Substitutions in a nanobody against a Lactococcus taiwanensis DUF7674 protein

The target is a DUF7674 family protein from Lactococcus taiwanensis.

Target sequence, possibly a single domain: MINYDNANYVLINKFPKMREIYLEDEDYYEDLPYLFYESEFTPYIMKLIDTNSITQLKEVFEFIEKLLEMGDERLRTLVGVSVVESLFFENKFMENFEELSKLMGKHTLMEFHQCTDFKNRIENEQKK

Starting nanobody, numbered sequentially along the chain: EVQLVESGGGLVQAGGSLRLSCVASGITSRLVAVAWYRQPPGNERDWVATIVGDLTAYADSVKGRFTVSRDNAKNTLYLQMNSLEPEDTATYYCWDFIRQIWGQGTLVTVSS

Folding the sequences together gives this model.
């Protein structure tokens, strides 16, 4: 069962680097999945982008898609806020969005639409 | 060089129907993830509907009345608008949020 209550364990079971980080300060992260995902998982993804680590990026986006498809509403909110929205505000991520979107599933792309919608409204008010 | 072109707008009586089209020109890539927006006169652009693959989502104000669909062979996105109301009057835009490009828009006017 994938849900909000086991979000940290699902992540650390999939990615050894995340498990290493989690176990170094387990008490700190245990009840703070928003903190763990935003402060550790999202930067991990950005590092993979910086090093053009396509195979690991594919695994990351498959994992994100699984959380969004199979998780409960609270887990989808966690992923949307701490991962999707956080990536959206990274300039380097957005500069590569078209290529990175090829690694994303439909549920992940739908989440990114909400972020692009807000940016879109602001930019269109200043047309040209 | 890539452009999105909307068509199918016009004047229609309340209760009527229209079908809008959005076609990509200048590229061979298929429309994977596209949304419809609308901008009522004097107002901001509002989200209407989104299609990504076979997933669709709709704004509450159009659920049950509007349907978004895609024809992959024609690389065309459609917005079927039924039971139109005067508040549906707007310029309708398609948005490719992967490539972050807008169409030029097509005007829909719903008269009472």
């Amino acid at each position: 069962m994938i849900n909000y209550d086991n979000a940290n364990y699902v992540l650390i079971n999939k990615f050894p680097k995340m498990r290493e980080i989690y176990l170094e300060d387990e008490d700190y992260y245990e009840d703070l999945p928003y903190l763990f995902y935003e402060s550790e998982f999202t930067p991990y993804i950005m590092k993979l982008i910086d090093t053009n680590s396509i195979t690991q990026l594919k695994e990351v986006f498959e994992f994100i898609e699984k959380l969004l498809e199979m998780g409960d509403e609270r887990l989808r909110t966690l992923v949307g806020v701490s991962v999707v929205e956080s990536l959206f505000f990274e300039n380097k991520f957005m500069e590569n969005f078209e290529e990175l979107s090829k690694l994303m599933g439909k549920h992940t792309l739908m989440e990114f639409h909400q972020c692009t919608d807000f940016k879109n409204r602001i930019e269109n008010e200043q047309k040209k | 060089e890539v452009q999105l072109v909307e068509s199918g707008g016009g004047l229609v009586q309340a209760g009527g129907s229209l079908r809008l089209s959005c076609v990509a020109s200048g590229i061979t890539s298929r429309l994977v993830a596209v949304a419809w927006y609308r901008q009522p006169p004097g107002n901001e652009r509002d989200w209407v509907a989104t299609i990504v693959g076979d997933l669709t989502a709709y704004a509450d104000s159009v659920k049950g009345r509007f349907t978004v669909s895609r024809d992959n062979a024609k690389n065309t996105l459609y917005l079927q608008m039924n039971s139109l109301e005067p508040e549906d009057t707007a310029t309708y835009y398609c948005w490719d949020f992967i490539r972050q490009i807008w169409g030029q828009g097509t005007l829909v006017t719903v008269s009472s």

All structures and binding outcomes here came from computer prediction, and none was measured in an experiment.

The first step changed the binder's tryptophan 95 to phenylalanine and isoleucine 98 to arginine, both in CDR3. Trp95 had grazed target Thr116, while Ile98 had rested against target Phe97, Glu98, Ser101 and Leu109. Against the starting design, this variant lost heavily on predicted affinity. It had no reliable docked position, and the starting design remained the incumbent. A long, charged arginine may have suited that partly greasy patch poorly, though the smaller ring at 95 could also have contributed.

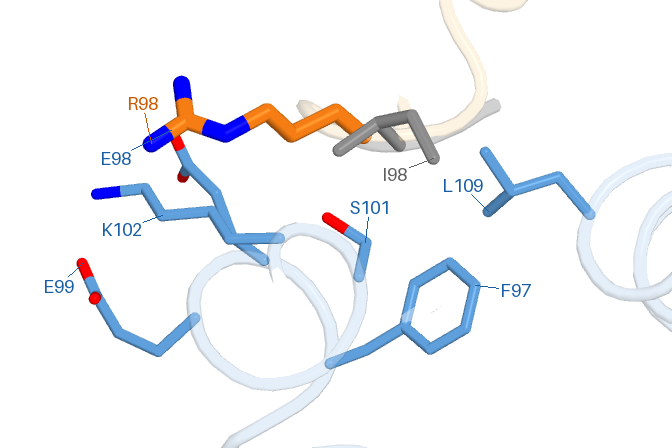
Isoleucine 98 to arginine, overlaid on the earlier pose near target Phe97, Glu98, Ser101 and Leu109, with the old side chain gray, the new one orange and target residues blue. Here and below, any dashes link polar atoms that lie close in one sampled model; a bond that most other predictions lack is treated as absent in the text.

Next came serine 29 to aspartate in CDR1 and phenylalanine 97 to leucine in CDR3. Ser29 had made no lasting contact, and the binder's Phe97 had leaned on target His113. With both applied, predicted binding went up, and the pair was kept. Asp29 stayed clear of the target, but Leu97 touched Phe112 and Thr116 as well as His113, while binder Ile98 lost touch with Leu109. A branched aliphatic side chain plausibly fitted this helical surface better than a flat ring, although leucine was not tested alone.

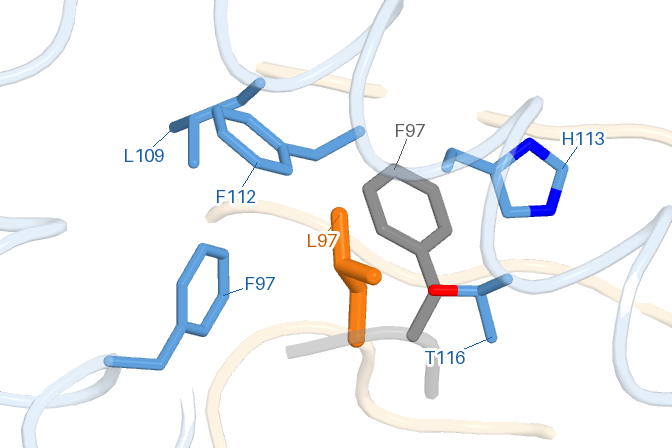
Phenylalanine 97 to leucine, beside target Phe97, Leu109, Phe112, His113 and Thr116.

In CDR2, valine 52 to leucine was paired with aspartate 54 to serine. Val52 had sat against target Lys106, Leu109 and Met110, and Asp54 had formed a salt bridge with Lys106. The computed result was much weaker binding, with no dependable pose, and the incumbent stayed. Serine gave up the charge that had complemented the lysine, and leucine may have been too long for the valine's niche. Either could have been responsible.

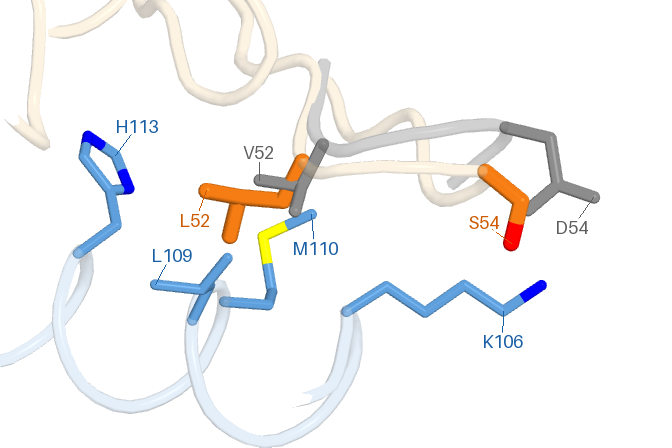
Valine 52 to leucine and aspartate 54 to serine, overlaid on the earlier pose near target Lys106, Leu109, Met110 and His113.

The following step changed alanine 33 to tyrosine in CDR1 and alanine 57 to tyrosine in CDR2. Ala33 had no persistent contact, and Ala57 had touched target Met110. Relative to the incumbent, predicted binding deteriorated sharply, so the pair was dropped. The model could not place this variant with confidence, leaving no contacts to explain the loss and no grounds for blaming either tyrosine individually.

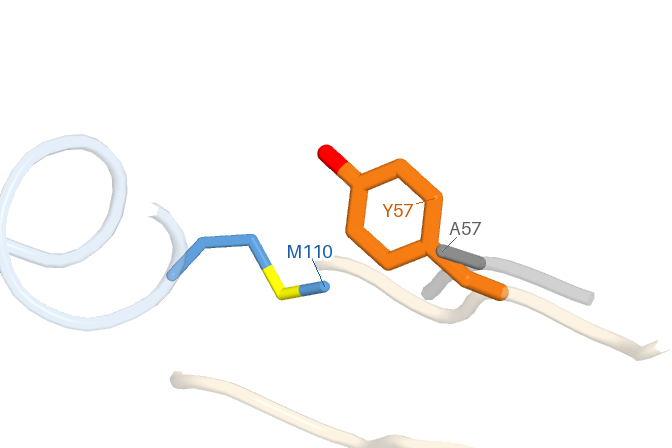
Alanine 57 to tyrosine, beside target Met110.

Alanine 33 to tyrosine was then combined with leucine 55 to aspartate in CDR2. Ala33 had been out of steady contact, whereas Leu55 had lain against target Lys106 and His107. This variant was predicted to bind the target better and became the incumbent. Tyr33 covered Leu109, Met110 and His113 and hydrogen-bonded to the histidine, while Asp55 made a salt bridge with Lys106.

The neighbors adjusted too. Binder Thr50 lost its contacts with Met110 and His113, including its hydrogen bond, while binder Trp95, Leu97 and Gln100 picked up target His113, Leu109 and Met94, respectively. Tyrosine seemed to take over the threonine's job with a broader nonpolar face, and aspartate offered the lysine an opposite charge. Both made chemical sense, and the credit could not be divided.

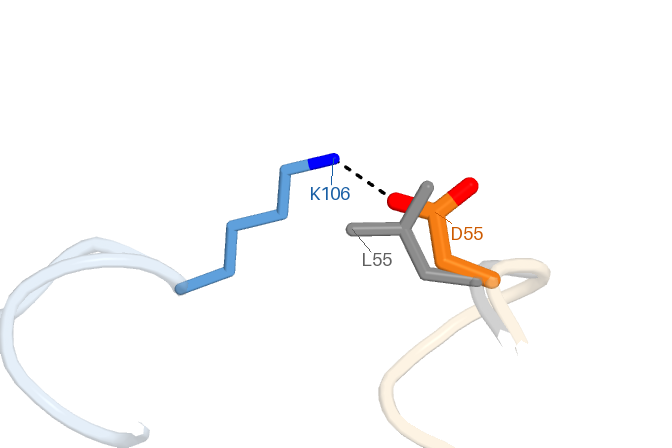
Leucine 55 to aspartate beside target Lys106, with the old binder overlaid on the new pose.

Isoleucine 98 to leucine was tried alone. At this point the binder's Ile98 touched target Glu98, Ser101 and Leu109. Against the incumbent, the variant lost badly on predicted affinity, had no trustworthy pose and was discarded. Leucine matches isoleucine in size and is similarly hydrophobic, but branches one carbon farther from the backbone. That suggested shape mattered here, either for meeting the target or for holding CDR3 in position.

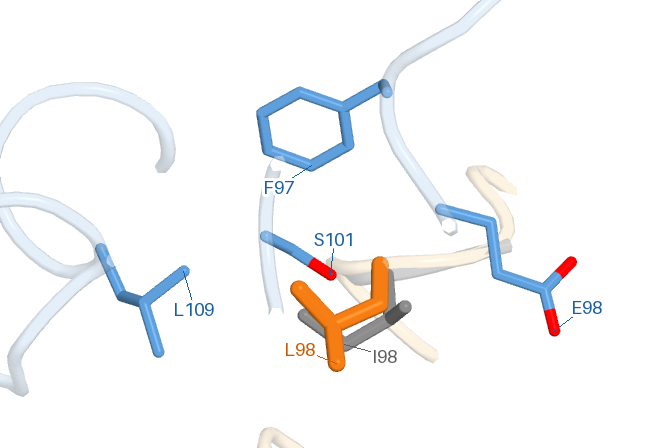
Isoleucine 98 to leucine, overlaid on the earlier pose near target Phe97, Glu98, Ser101 and Leu109.

Another step changed the binder's aspartate 55 to glycine and arginine 99 to glycine. Asp55 had been salt-bridged to target Lys106, and Arg99, in CDR3, to target Glu98. With these applied, predicted binding went down steeply and no convincing complex emerged, so neither was kept. Glycine left nothing to meet either target side chain and probably loosened both loops, so the loss could not be attributed to charge alone.

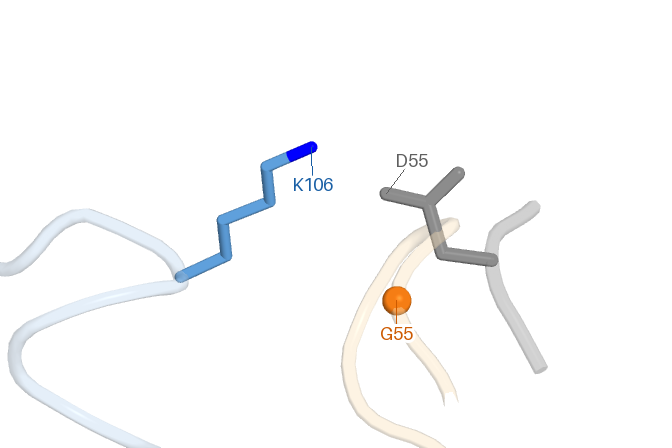
Aspartate 55 to glycine, beside target Lys106.

Leucine 97 to aspartate followed. The binder's Leu97 was by then nestled among target Phe97, Leu109 and Phe112. The computation gave far weaker binding, without a credible pose, and the incumbent stood. A carboxylate is costly to strip of water, and those hydrophobic neighbors offered nothing in compensation, which was the likely problem.

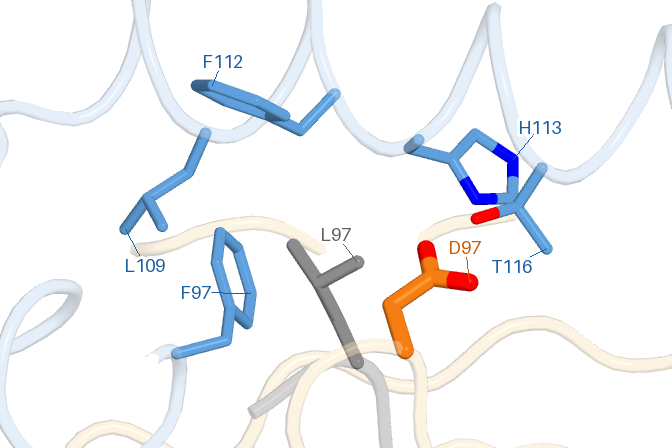
Leucine 97 to aspartate, beside target Phe97, Leu109, Phe112, His113 and Thr116.

Then the binder's isoleucine 98 was changed to glutamate, replacing the side chain that met target Glu98, Ser101 and Leu109. Relative to the incumbent, modelled binding deteriorated severely. The variant found no reliable placement and was set aside. Repulsion from the target's Glu98 may have added to the damage, but since even leucine had fared poorly, losing the isoleucine's shape could have been enough.

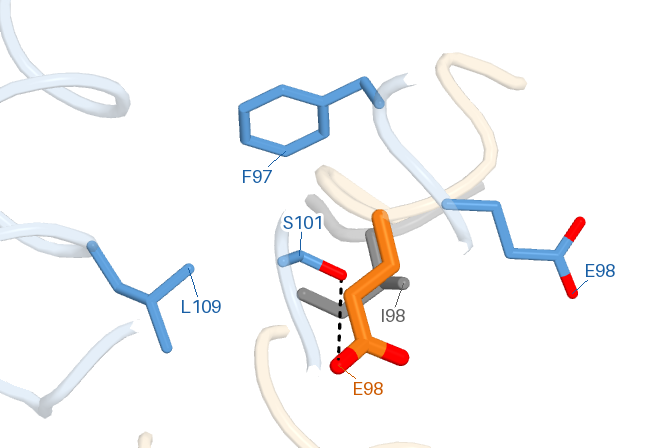
Isoleucine 98 to glutamate, beside target Phe97, Glu98, Ser101 and Leu109.

Tyrosine 33 to glutamine came together with isoleucine 98 to valine. Tyr33 had spanned target Leu109, Met110 and His113, with a hydrogen bond to the last, and Ile98 had contacted target Glu98, Ser101 and Leu109. The variant was expected to bind the target much worse, lacked a dependable pose and was not retained. Glutamine can hydrogen-bond but has no ring, and valine keeps isoleucine's branching but is a carbon shorter. Both probably reduced the nonpolar surface available around Leu109.

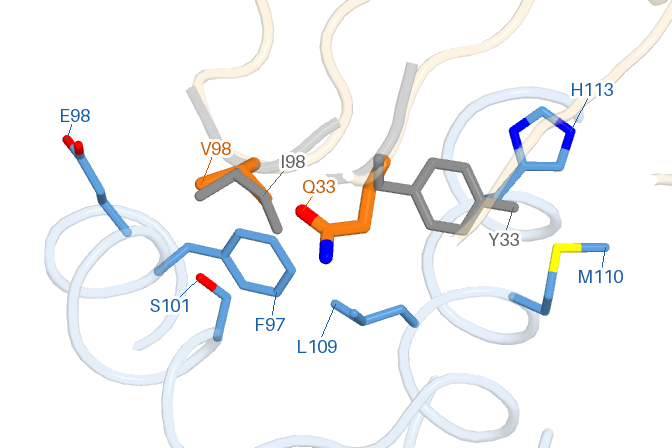
Isoleucine 98 to valine and tyrosine 33 to glutamine, beside target Phe97, Glu98, Ser101, Leu109, Met110 and His113.

The next pair was tyrosine 33 to glycine and aspartate 55 to tyrosine. The old residues had engaged target Leu109, Met110 and His113 from position 33, and Lys106 from position 55. Against the incumbent, this variant lost on predicted affinity by a wide margin and was dropped, again with no believable docking. It removed the aromatic ring and the lysine's charge partner together, presumably undoing what had been gained when those residues arrived.

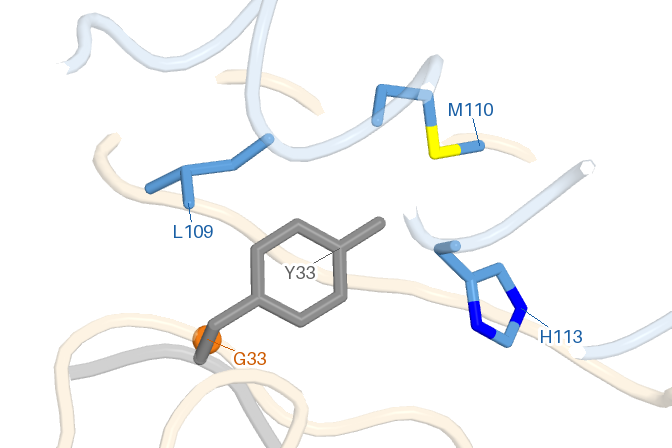
Tyrosine 33 to glycine, beside target Leu109, Met110 and His113.

Back in CDR3, tryptophan 95 to leucine accompanied leucine 97 to glutamate. Trp95 had rested on target His113 and Thr116, and Leu97 on target Phe97, Leu109 and Phe112. With both applied, predicted binding fell a long way, and the incumbent was unchanged. No pose could be trusted. Glutamate probably met the same difficulty as aspartate in that hydrophobic patch, which left the effect of shrinking the tryptophan unresolved.

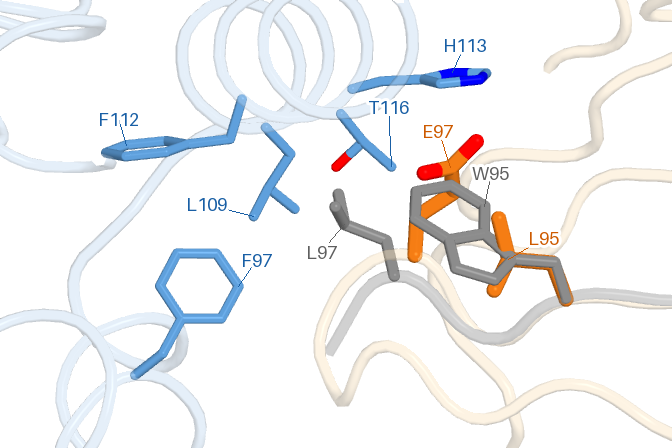
Leucine 97 to glutamate and tryptophan 95 to leucine, overlaid on the earlier pose near target Phe97, Leu109, Phe112, His113 and Thr116.

Glycine 53 to phenylalanine was a single substitution in CDR2, at a position with no steady contact. The computed result was tighter binding, and this variant became the incumbent. Phe53 lay against target Lys106 and Leu109. Lysine has a hydrocarbon stem beneath its charged tip, so the ring probably covered exposed nonpolar surface on both residues. With nothing else changed, the predicted gain belonged to this substitution.

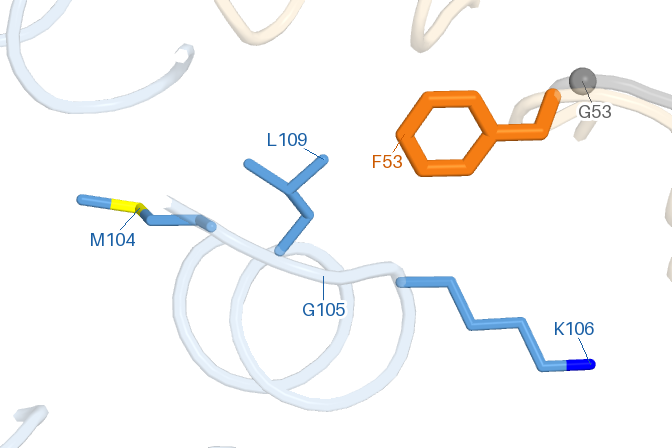
Glycine 53 to phenylalanine, beside target Met104, Gly105, Lys106 and Leu109.

Alanine 57 to tyrosine returned, this time with arginine 99 to tyrosine. Ala57 no longer touched the target consistently, and binder Arg99 still had its salt bridge to target Glu98. Relative to the incumbent, predicted binding improved, and both were carried forward. Tyr57 hydrogen-bonded to Lys106 and lay on Met110, while Tyr99 rested against Glu98.

The salt bridge at 99 was therefore dispensable in this combination. A tyrosine at 57 plausibly served a polar and a greasy neighbor at once, though neither substitution was isolated. The tyrosines at 33 and 57 had done badly together earlier, so the intervening substitutions at 53 and 55, or the new one at 99, apparently changed what the interface could accommodate.

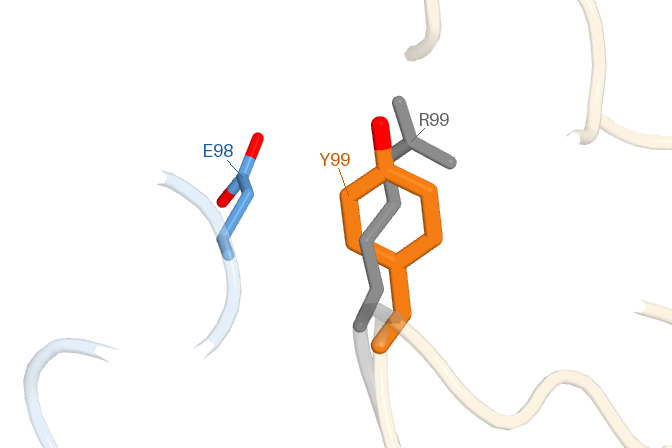
Arginine 99 to tyrosine, beside target Glu98.

Tryptophan 95 to asparagine was then paired with leucine 97 to phenylalanine. Trp95 had contacted target His113 and Thr116, and Leu97 target Phe97, Leu109 and Phe112. The variant was predicted to bind the target far worse and was discarded. Asn95 made no lasting contact. The binder's restored Phe97 touched target Phe97, Phe112 and His113 but not Leu109, and binder Tyr33 lost its hydrogen bond to His113. The missing indole and the bulkier ring may both have disturbed the packing around that histidine.

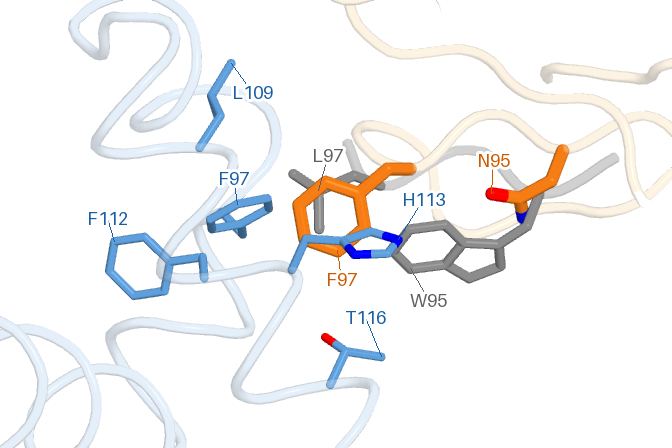
Leucine 97 to phenylalanine and tryptophan 95 to asparagine, beside target Phe97, Leu109, Phe112, His113 and Thr116.

In CDR2, valine 52 to isoleucine came with tyrosine 57 to phenylalanine. Val52 had touched target Lys106, and Tyr57 had hydrogen-bonded to that lysine while resting on Met110. Against the incumbent, the variant lost heavily on predicted affinity and was not kept. Ile52 reached Lys106 and Met110, but Phe57 had no steady contact. Elsewhere, binder Asp29 gained a salt bridge to target Lys102 and binder Leu97 touched His113, while framework Glu44 lost its salt bridge to target Lys128. The hydroxyl may have anchored the ring at 57, or the larger isoleucine may have nudged it away.

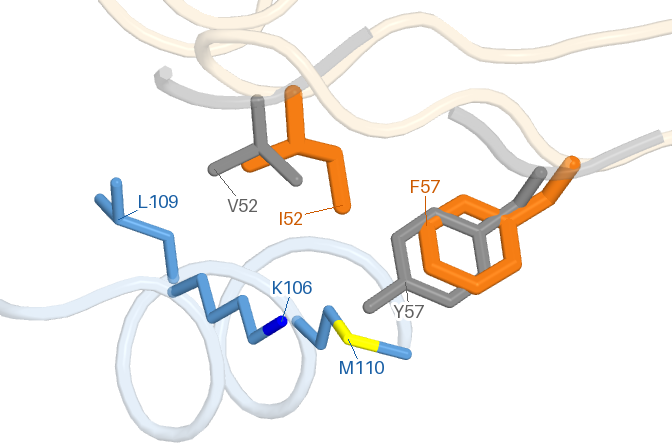
Valine 52 to isoleucine and tyrosine 57 to phenylalanine, beside target Lys106, Leu109 and Met110.

Valine 52 to tryptophan altered only the binder residue that sat against target Lys106. With it applied, predicted binding went down sharply, no reliable pose remained, and the incumbent held. The indole was probably too large for the space, consistent with the poor showing of the variants carrying leucine or isoleucine there.

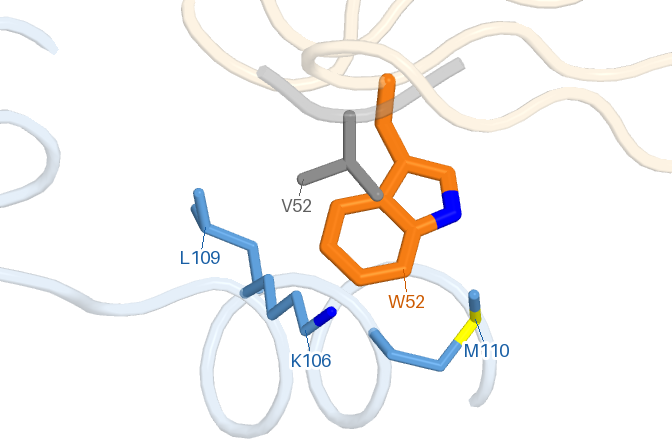
Valine 52 to tryptophan, beside target Lys106, Leu109 and Met110.

The best design overall was the one that added tyrosines at 57 and 99, and it also carried Asp29, Tyr33, Phe53, Asp55 and Leu97. It was predicted to bind far better than the starting nanobody, with a confidently modelled interface.

Its sequence: EVQLVESGGGLVQAGGSLRLSCVASGITDRLVYVAWYRQPPGNERDWVATIVFDDTYYADSVKGRFTVSRDNAKNTLYLQMNSLEPEDTATYYCWDLIYQIWGQGTLVTVSS

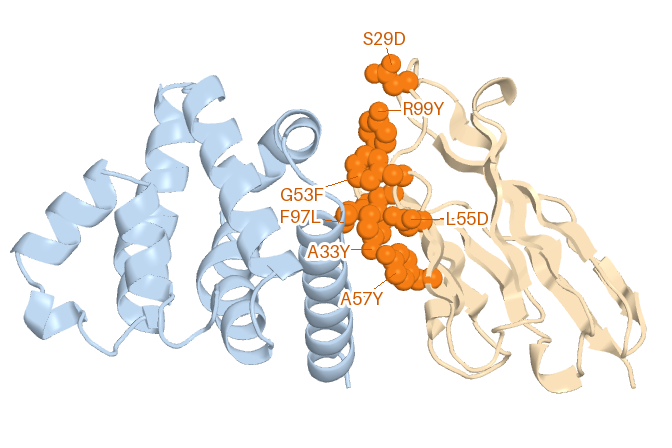
The whole final complex, with the target pale blue, the binder pale orange and the side chains that differ from the start as orange spheres.

For this target, the predictions favored covering the helical surface around Leu109, Met110, Phe112 and His113 with well-fitted hydrophobic and aromatic side chains. On the binder, that meant leucine at 97 against the target's phenylalanines and Leu109, tyrosine at 33 to pack and hydrogen-bond at His113, and tryptophan at 95 over His113 and Thr116. Isoleucine at 98, with tyrosine at 99 beside it, met target Glu98. Target Lys106 was best served by a mixed group: a small valine at 52, phenylalanine at 53, aspartate at 55 for the charge and tyrosine at 57 for a hydrogen bond. The framework also took part, with Tyr37 hydrogen-bonding to target His113 and Asp117, and Glu44 pairing with target Lys128.

The predictions argued against acidic residues at binder position 97, any of the tested replacements for Ile98, even leucine, and extra bulk at 52. Variants that gave up Tyr33, Asp55, Trp95 or Tyr57 also fared poorly, but each carried a second substitution, so the case for keeping those residues was less direct.